# Designing a minibinder for a glycosyltransferase 2-like protein

The binder covers a patch of loops and helices where hydrophobic side chains lie among polar and charged ones. The target is a glycosyltransferase 2-like domain-containing protein from a Spirochaetota bacterium, and the binder has 93 residues. All structures and binding effects here are computed, not measured.

Target sequence: MKPHGDTTVTVEGIVVRSKPRYSSNPEGIKNNWEQILKGASGLDRWILWADTDESFALTPEALEKVESFAASLKEHRCIALIFTVSNPIMPFYISKIKAVIGIPFFSSESGEEIKDFITQISTKN

Starting binder: HMSPAEKKLLKKFKKEGKKFNKKLFKEVMAIGNDPGLTNDEVERKVKKLVKTRLKEFRAFARRKGFLDKFYLPFKKMIERQFSNFLELILRER

Predicted complex (target, then binder):
Amino acid sequence: MKPHGDTTVTVEGIVVRSKPRYSSNPEGIKNNWEQILKGASGLDRWILWADTDESFALTPEALEKVESFAASLKEHRCIALIFTVSNPIMPFYISKIKAVIGIPFFSSESGEEIKDFITQISTKN
Amino acid sequence: HMSPAEKKLLKKFKKEGKKFNKKLFKEVMAIGNDPGLTNDEVERKVKKLVKTRLKEFRAFARRKGFLDKFYLPFKKMIERQFSNFLELILRER
């Protein structure tokens, strides 16, 4: 049985970009997380870009899973978490996720602002 | 498969859909933040509001010449988003 939600993970340099399109249940979130970690496995340091679109929505249980995984990002050598803000509910999800991470965080509606942030964080020592 | 005219119309529809979503979110939050409502009242009011606003948006979309095939996926997306969000609201109250 396929996970609920359609997700693509790609890697460019140290950026692991996840594009969840229909994430809604904990199993889909777990599958997405496993793909993210697989993408990051060869990187000593990496940036997670959760590049959502307007269809992205989480059940309460899925949000709990996202919070749990986000809390572990630092232990997995992730140096920043970035969210695309793709619908008006996203800031609510983001406020919960931001509360549990111990790494730099950025969010924006603008792909250009996100790419600028990636450049900034990538060039810091 | 989609003509250039239909693609342009879809872009306009999506722009109106974003405005609709933002407005609906504000209205749902106003209900969810009302300390005078019980959880059952919040649930009932939000479900009714989402249904009513989607019905109005369909009528608006038809008046603007937007295709029904644009509306149907949009309706499902909004329903899923606000159903999930309502569960979060009720859990946090």
């Amino acid at each position: 049985m396929k996970p609920h939600g359609d997700t693509t993970v790609t890697v460019e340099g140290i950026v692991v970009r996840s594009k969840p399109r229909y994430s809604s249940n904990p199993e889909g979130i777990k599958n997405n997380w496993e793909q993210i970690l697989k993408g990051a496995s060869g990187l000593d340091r990496w940036i997670l870009w959760a590049d959502t679109d307007e269809s992205f929505a989480l059940t309460p249980e899925a949000l709990e899973k996202v919070e749990s995984f986000a809390a572990s990002l630092k232990e997995h050598r992730c140096i920043a978490l970035i969210f695309t803000v793709s619908n008006p509910i996203m800031p609510f999800y983001i406020s919960k996720i931001k509360a549990v991470i111990g790494i730099p965080f950025f969010s924006s509606e603008s792909g250009e602002e996100i790419k600028d942030f990636i450049t900034q964080i990538s060039t810091k020592n | 498969h989609m003509s250039p005219a239909e693609k342009k119309l879809l872009k306009k529809f999506k722009k109106e859909g974003k405005k609709f979503n933002k407005k609906l979110f504000k209205e749902v939050m106003a209900i969810g933040n009302d300390p005078g409502l019980t959880n059952d009242e919040v649930e009932r009011k939000v479900k009714k509001l989402v249904k009513t606003r989607l019905k109005e948006f369909r009528a608006f979309a038809r008046r603007k010449g937007f295709l029904d095939k644009f509306y149907l996926p949009f309706k499902k997306m909004i329903e899923r988003q606000f159903s999930n969000f309502l569960e979060l609201i009720l859990r946090e109250r």

At the start, the binder's third helix runs along target residues E54 to E64 and I89 to K96, while its first helix meets target P88 and I89. Each design makes changes to the binder and is compared with the working design, the best so far.

## Design 1: N21→L + Q81→E

Do these changes leave the target more firmly bound?

Result: No, predicted binding is far weaker. In the starting binder, N21 rests against target P88 and Q81 hydrogen-bonds to the backbone of target E54. The variant cannot be placed reliably on the target. A negative charge near target E54 may be unfavorable, but the changes cannot be judged separately.

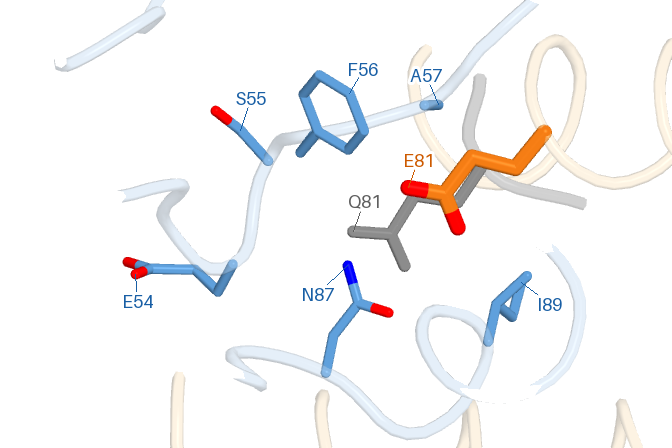
Q81→E near target E54, S55 and N87, with the old side chain gray, the new one orange and target residues blue. The close-ups each come from a single predicted structure, whose polar contacts are dashed; the text follows the consensus of the predictions, so the two can differ.

## Design 2: R91→S

Is this variant a stronger binder?

Result: No, it is predicted to be weaker. Binder R91, on the third helix, lies against target P60 and forms salt bridges with target E61 and E64. Short, neutral serine keeps none of this, suggesting that reach and positive charge matter here.

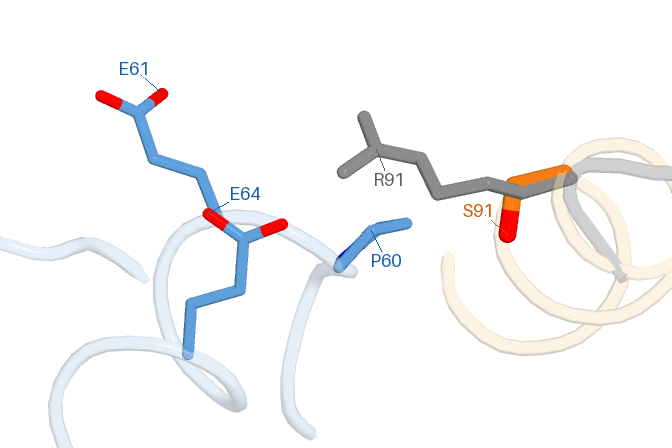
R91→S beside target P60, E61 and E64.

## Design 3: A61→S + L88→H

Does this pair compromise binding?

Result: No, it is a predicted improvement and becomes the working design. Binder L88 sits among target P60, L63, F92 and Y93. Histidine keeps those neighbors and adds a hydrogen bond to the backbone of target L58, while binder E92 gains contact with target F92. Binder position 61, on the second helix, has no lasting target contact either way, so histidine is the likelier cause, though it is not tested alone.

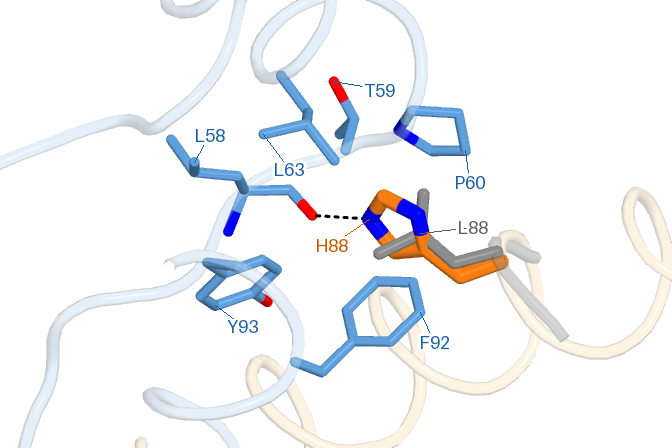
L88→H among target L58, P60, L63, F92 and Y93.

## Design 4: N84→Y

What does this change do to binding?

Result: It enhances predicted binding and is carried forward. Binder N84, on the third helix, touches target L58 and T59. Tyrosine retains both, extends to target A57 and S23, and hydrogen-bonds to S23. Its broad ring probably helps by spanning these two target loops.

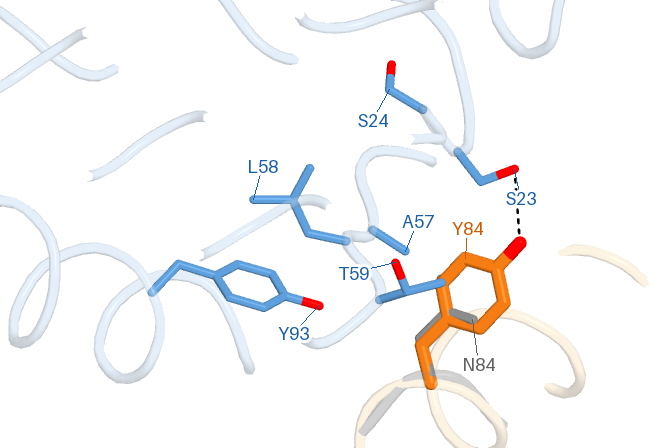
N84→Y near target S23, A57, L58 and T59.

## Design 5: R91→F + E92→V

If the binder carried these changes, would binding strengthen?

Result: No, it is expected to weaken. Binder R91 contacts target P60 and pairs with target E64, while binder E92 touches target F92 and pairs with target K96. Neither hydrophobic replacement holds a contact, and the lost salt bridges plausibly explain the decline.

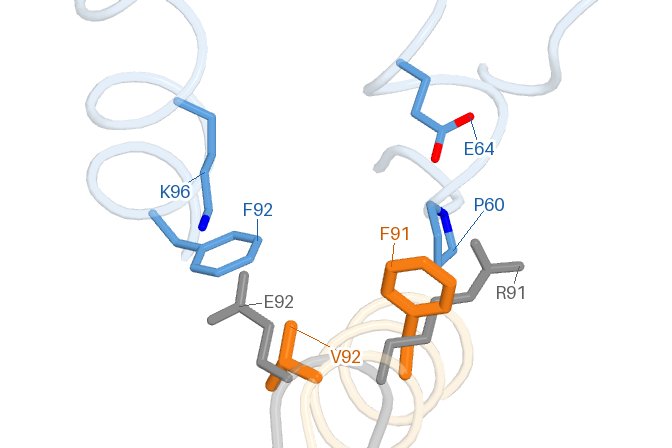
R91→F + E92→V beside target P60, E64, F92 and K96.

## Design 6: Q81→H

Does histidine here hold the target more firmly?

Result: No, less firmly in the prediction. Like glutamine, binder H81 hydrogen-bonds to the backbone of target E54. It also bonds to the backbone of target S55 and touches target S55, A57, N87 and I89. These added contacts do not explain the decline; the rigid ring may fit awkwardly.

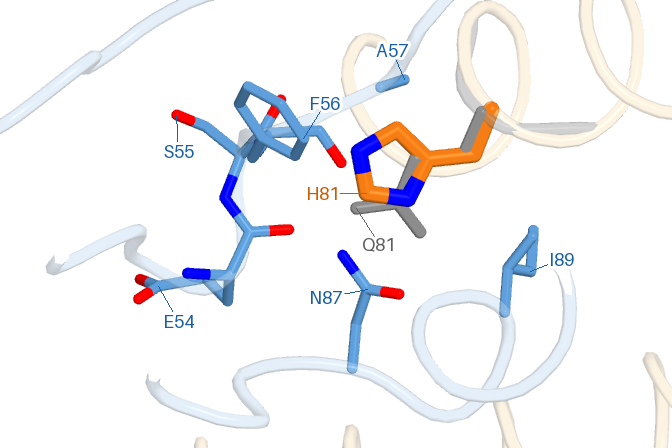
Q81→H near target E54, S55, A57, N87 and I89.

## Design 7: R80→A + Q81→M

Does this pair make a stronger binder?

Result: No, predicted binding is about the same, so the working design stays. Alanine loses binder R80's contacts with target Y22 and S23 and its hydrogen bond to the backbone of target S55. Methionine trades binder Q81's bond to target E54 for contact with target N87 and I89. Either the effects offset each other or both are small.

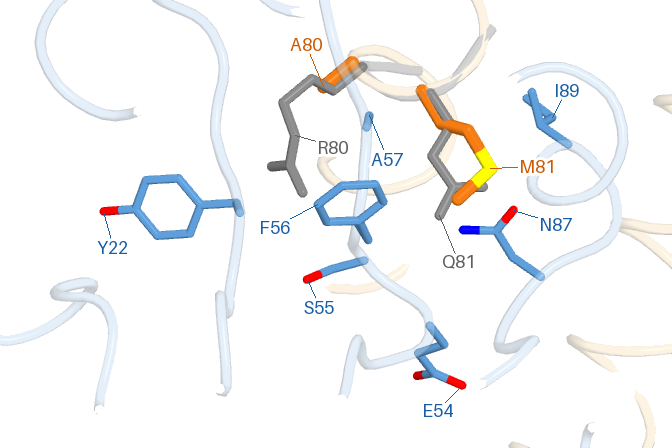
R80→A + Q81→M near target Y22, E54, S55, N87 and I89.

## Design 8: N21→K + Q81→G

Do these changes compromise binding?

Result: Yes, predicted binding falls sharply. Binder K21 keeps asparagine's contact with target P88, reaches target N87 and hydrogen-bonds to the backbone of target E54. Binder G81 loses its own bond to that backbone and only grazes target A57 and I89. Binder F82 also loses target I89, and binder H88 loses target Y93. Glycine may loosen the third helix, though lysine could share the blame.

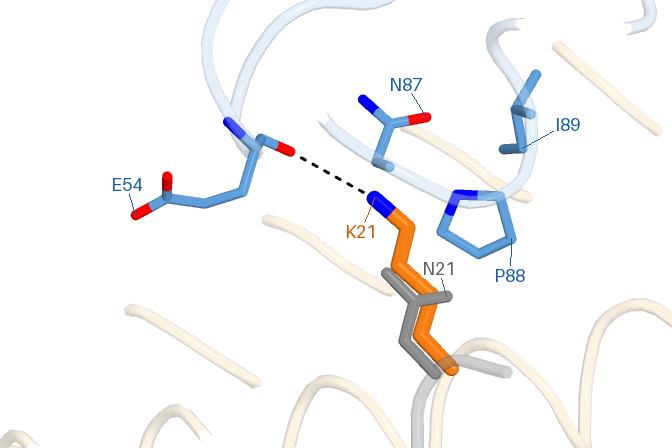
N21→K beside target E54, N87 and P88.

## Design 9: K14→L + Y84→L

What is the consequence for binding?

Result: Predicted binding is reduced. Binder K14, on the first helix, merely brushes target E54, and leucine there has no lasting contact. Binder L84 keeps only target A57, losing tyrosine's contacts with target S23, L58 and T59, including the hydrogen bond. That larger loss is the likelier cause.

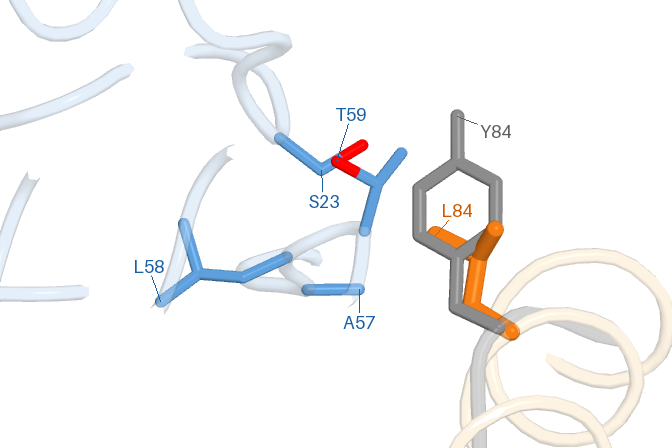
Y84→L near target S23, A57, L58 and T59.

## Design 10: R80→Y + R91→A

Would binding strengthen with this pair?

Result: No, it is predicted to weaken. Binder Y80 preserves arginine's contact with target Y22 and bond to the backbone of target S55, exchanging target S23 for A57. Binder A91 gives up target P60 and the salt bridge to target E64. Since replacing binder R91 alone is already costly, that loss may account for the outcome.

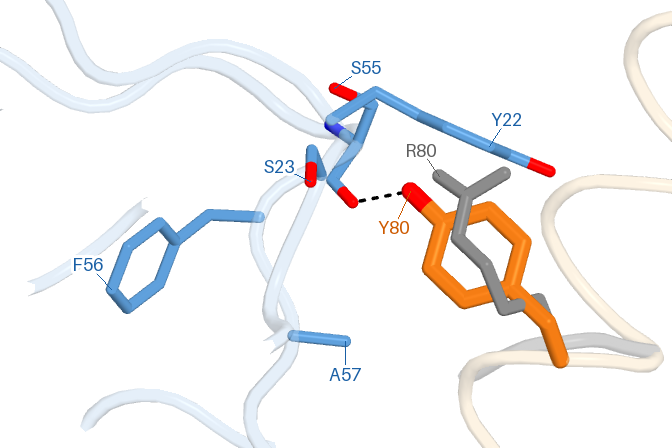
R80→Y near target Y22, S23, S55 and A57.

## Design 11: H88→G

Is the target held more firmly with glycine here?

Result: No, far less firmly in the model. Binder H88 bonds to the backbone of target L58 and nestles among target P60, L63, F92 and Y93. Glycine retains only a faint touch of P60, although binder Q81 gains target A57. The change probably leaves a hydrophobic hollow empty and may also destabilize the helix.

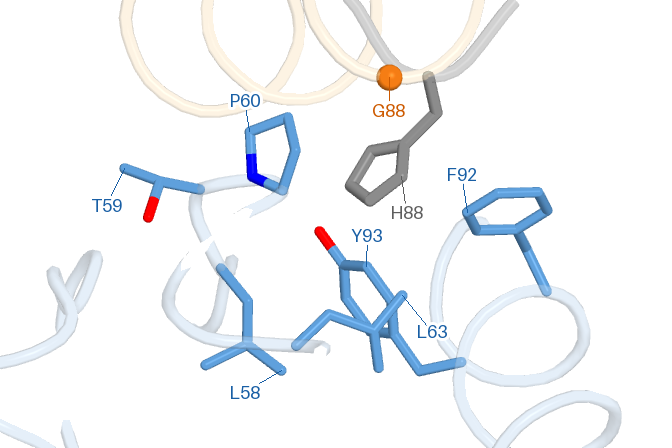
H88→G among target L58, P60, L63, F92 and Y93.

## Design 12: P73→K

Is the lysine variant a stronger binder?

Result: No, it is predicted to bind about as well, and proline stays. Binder position 73, on the third helix, makes no lasting target contact with either residue, which fits the neutral outcome.

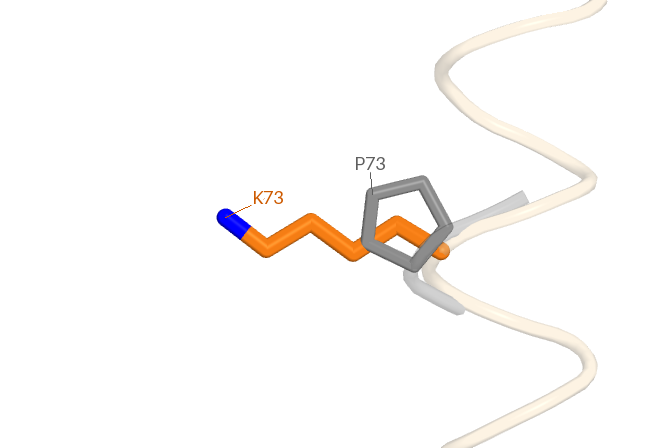
P73→K, with no target residue close enough to draw.

## Design 13: Q81→F

Does phenylalanine here compromise binding?

Result: Yes, predicted binding is much weaker. Binder F81 gives up glutamine's bond to the backbone of target E54 and lies against target N87, P88 and I89. Meanwhile, binder F82 loses target I89 and binder F85 loses target F92. The bulky ring seems to disturb its neighbors' fit.

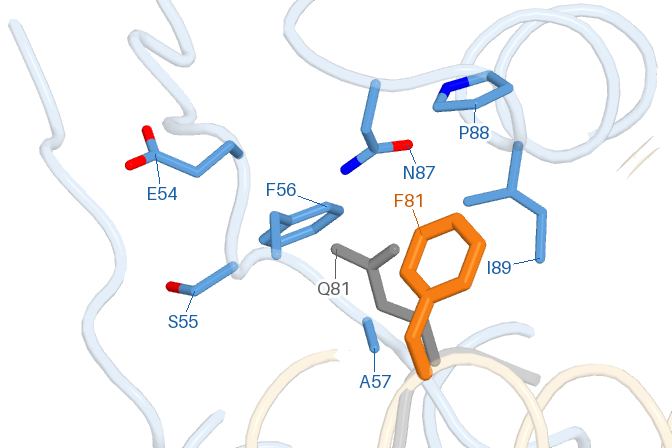
Q81→F near target E54, N87, P88 and I89.

## Design 14: L67→P + F82→Y

How do these changes affect binding?

Result: Predicted binding is enhanced, and both enter the working design. Binder position 67 lies in a loop and has no lasting target contact before or after. Binder Y82 rests against target I89, as phenylalanine does. The contacts do not explain the gain. Proline might stiffen the loop, but neither change is isolated.

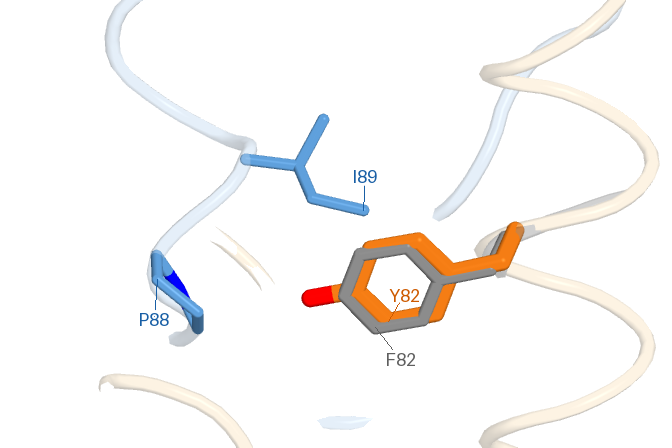
F82→Y beside target P88 and I89.

## Design 15: Q81→R + Y84→Q

If the binder carried this pair, would binding strengthen?

Result: No, it is expected to weaken greatly. In the working design, Q81 bonds to the backbone of target E54 and Y84 covers target S23, S24, A57, L58 and T59. The variant has no dependable modelled placement, so its contacts are unknown. Losing the ring and introducing a long, charged side chain may both contribute.

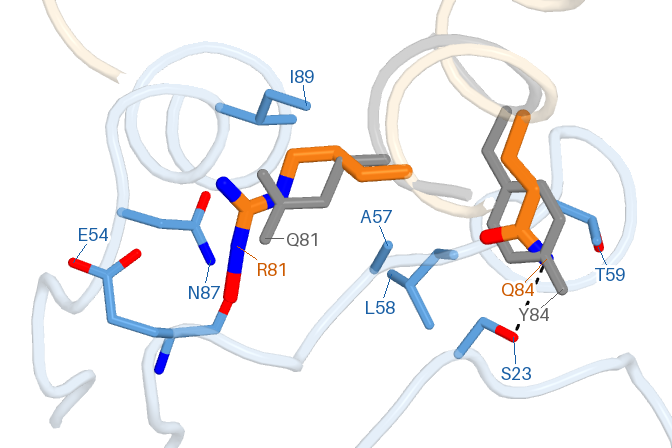
Q81→R + Y84→Q near target S23, E54, A57, L58 and T59.

## Design 16: Q81→R + Y82→W

Do these changes leave the target more firmly bound?

Result: No, predicted binding is far weaker. Binder R81 keeps the backbone bond to target E54, adds a salt bridge to it and touches target N87 and I89. Binder W82 only skims target I89, where tyrosine makes steady contact. Elsewhere, binder N21 bonds to target E54, binder F85 gains target Y93, and binder R80 shifts from target Y22 to S23. The contacts poorly explain so large a drop; two bigger side chains may crowd the site.

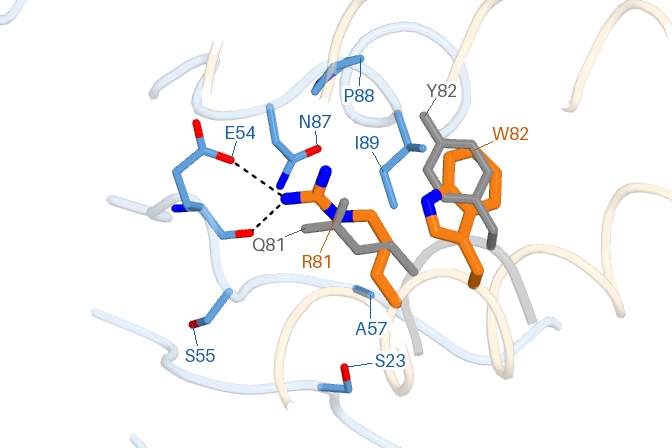
Q81→R + Y82→W near target E54, N87, P88 and I89.

## The final design

Design 14 is the best overall. It carries A61→S + L67→P + F82→Y + N84→Y + L88→H and is predicted to bind far better than the starting binder, with a confidently modelled interface.

Final binder: HMSPAEKKLLKKFKKEGKKFNKKLFKEVMAIGNDPGLTNDEVERKVKKLVKTRLKEFRAFSRRKGFPDKFYLPFKKMIERQYSYFLEHILRER

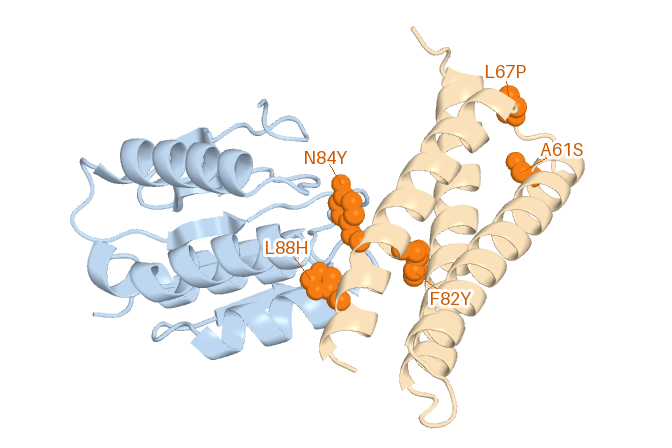
The final complex, with the target pale blue, the binder pale orange and side chains that differ from the start as orange spheres.

## What this target wants

The predictions favor an interface carried by the binder's third helix. At binder position 88, they favor histidine, which sits among target P60, L63, F92 and Y93 while bonding to the backbone of target L58. At binder 84, they favor tyrosine spanning target S23 and A57 to T59. Its hydrogen bond to S23 is absent from the final model, so coverage may matter more.

Binder 81 appears to need a slender, uncharged side chain. Glutamine is favored, and methionine is tolerated alongside R80→A. Every design with a ring, a charge or glycine there fares worse, though only the rings are tested alone.

Binder R91 is favored opposite target E61 and E64. Binder E92 complements target K96, but is never changed alone. Binder F25, Y82 and F85 supply aromatic contact around target I89, although F25 and F85 are untested.

The predictions argue against emptying binder position 88, shrinking 84, removing the charge at 91 or crowding 81. They also show that added contacts need not mean better binding.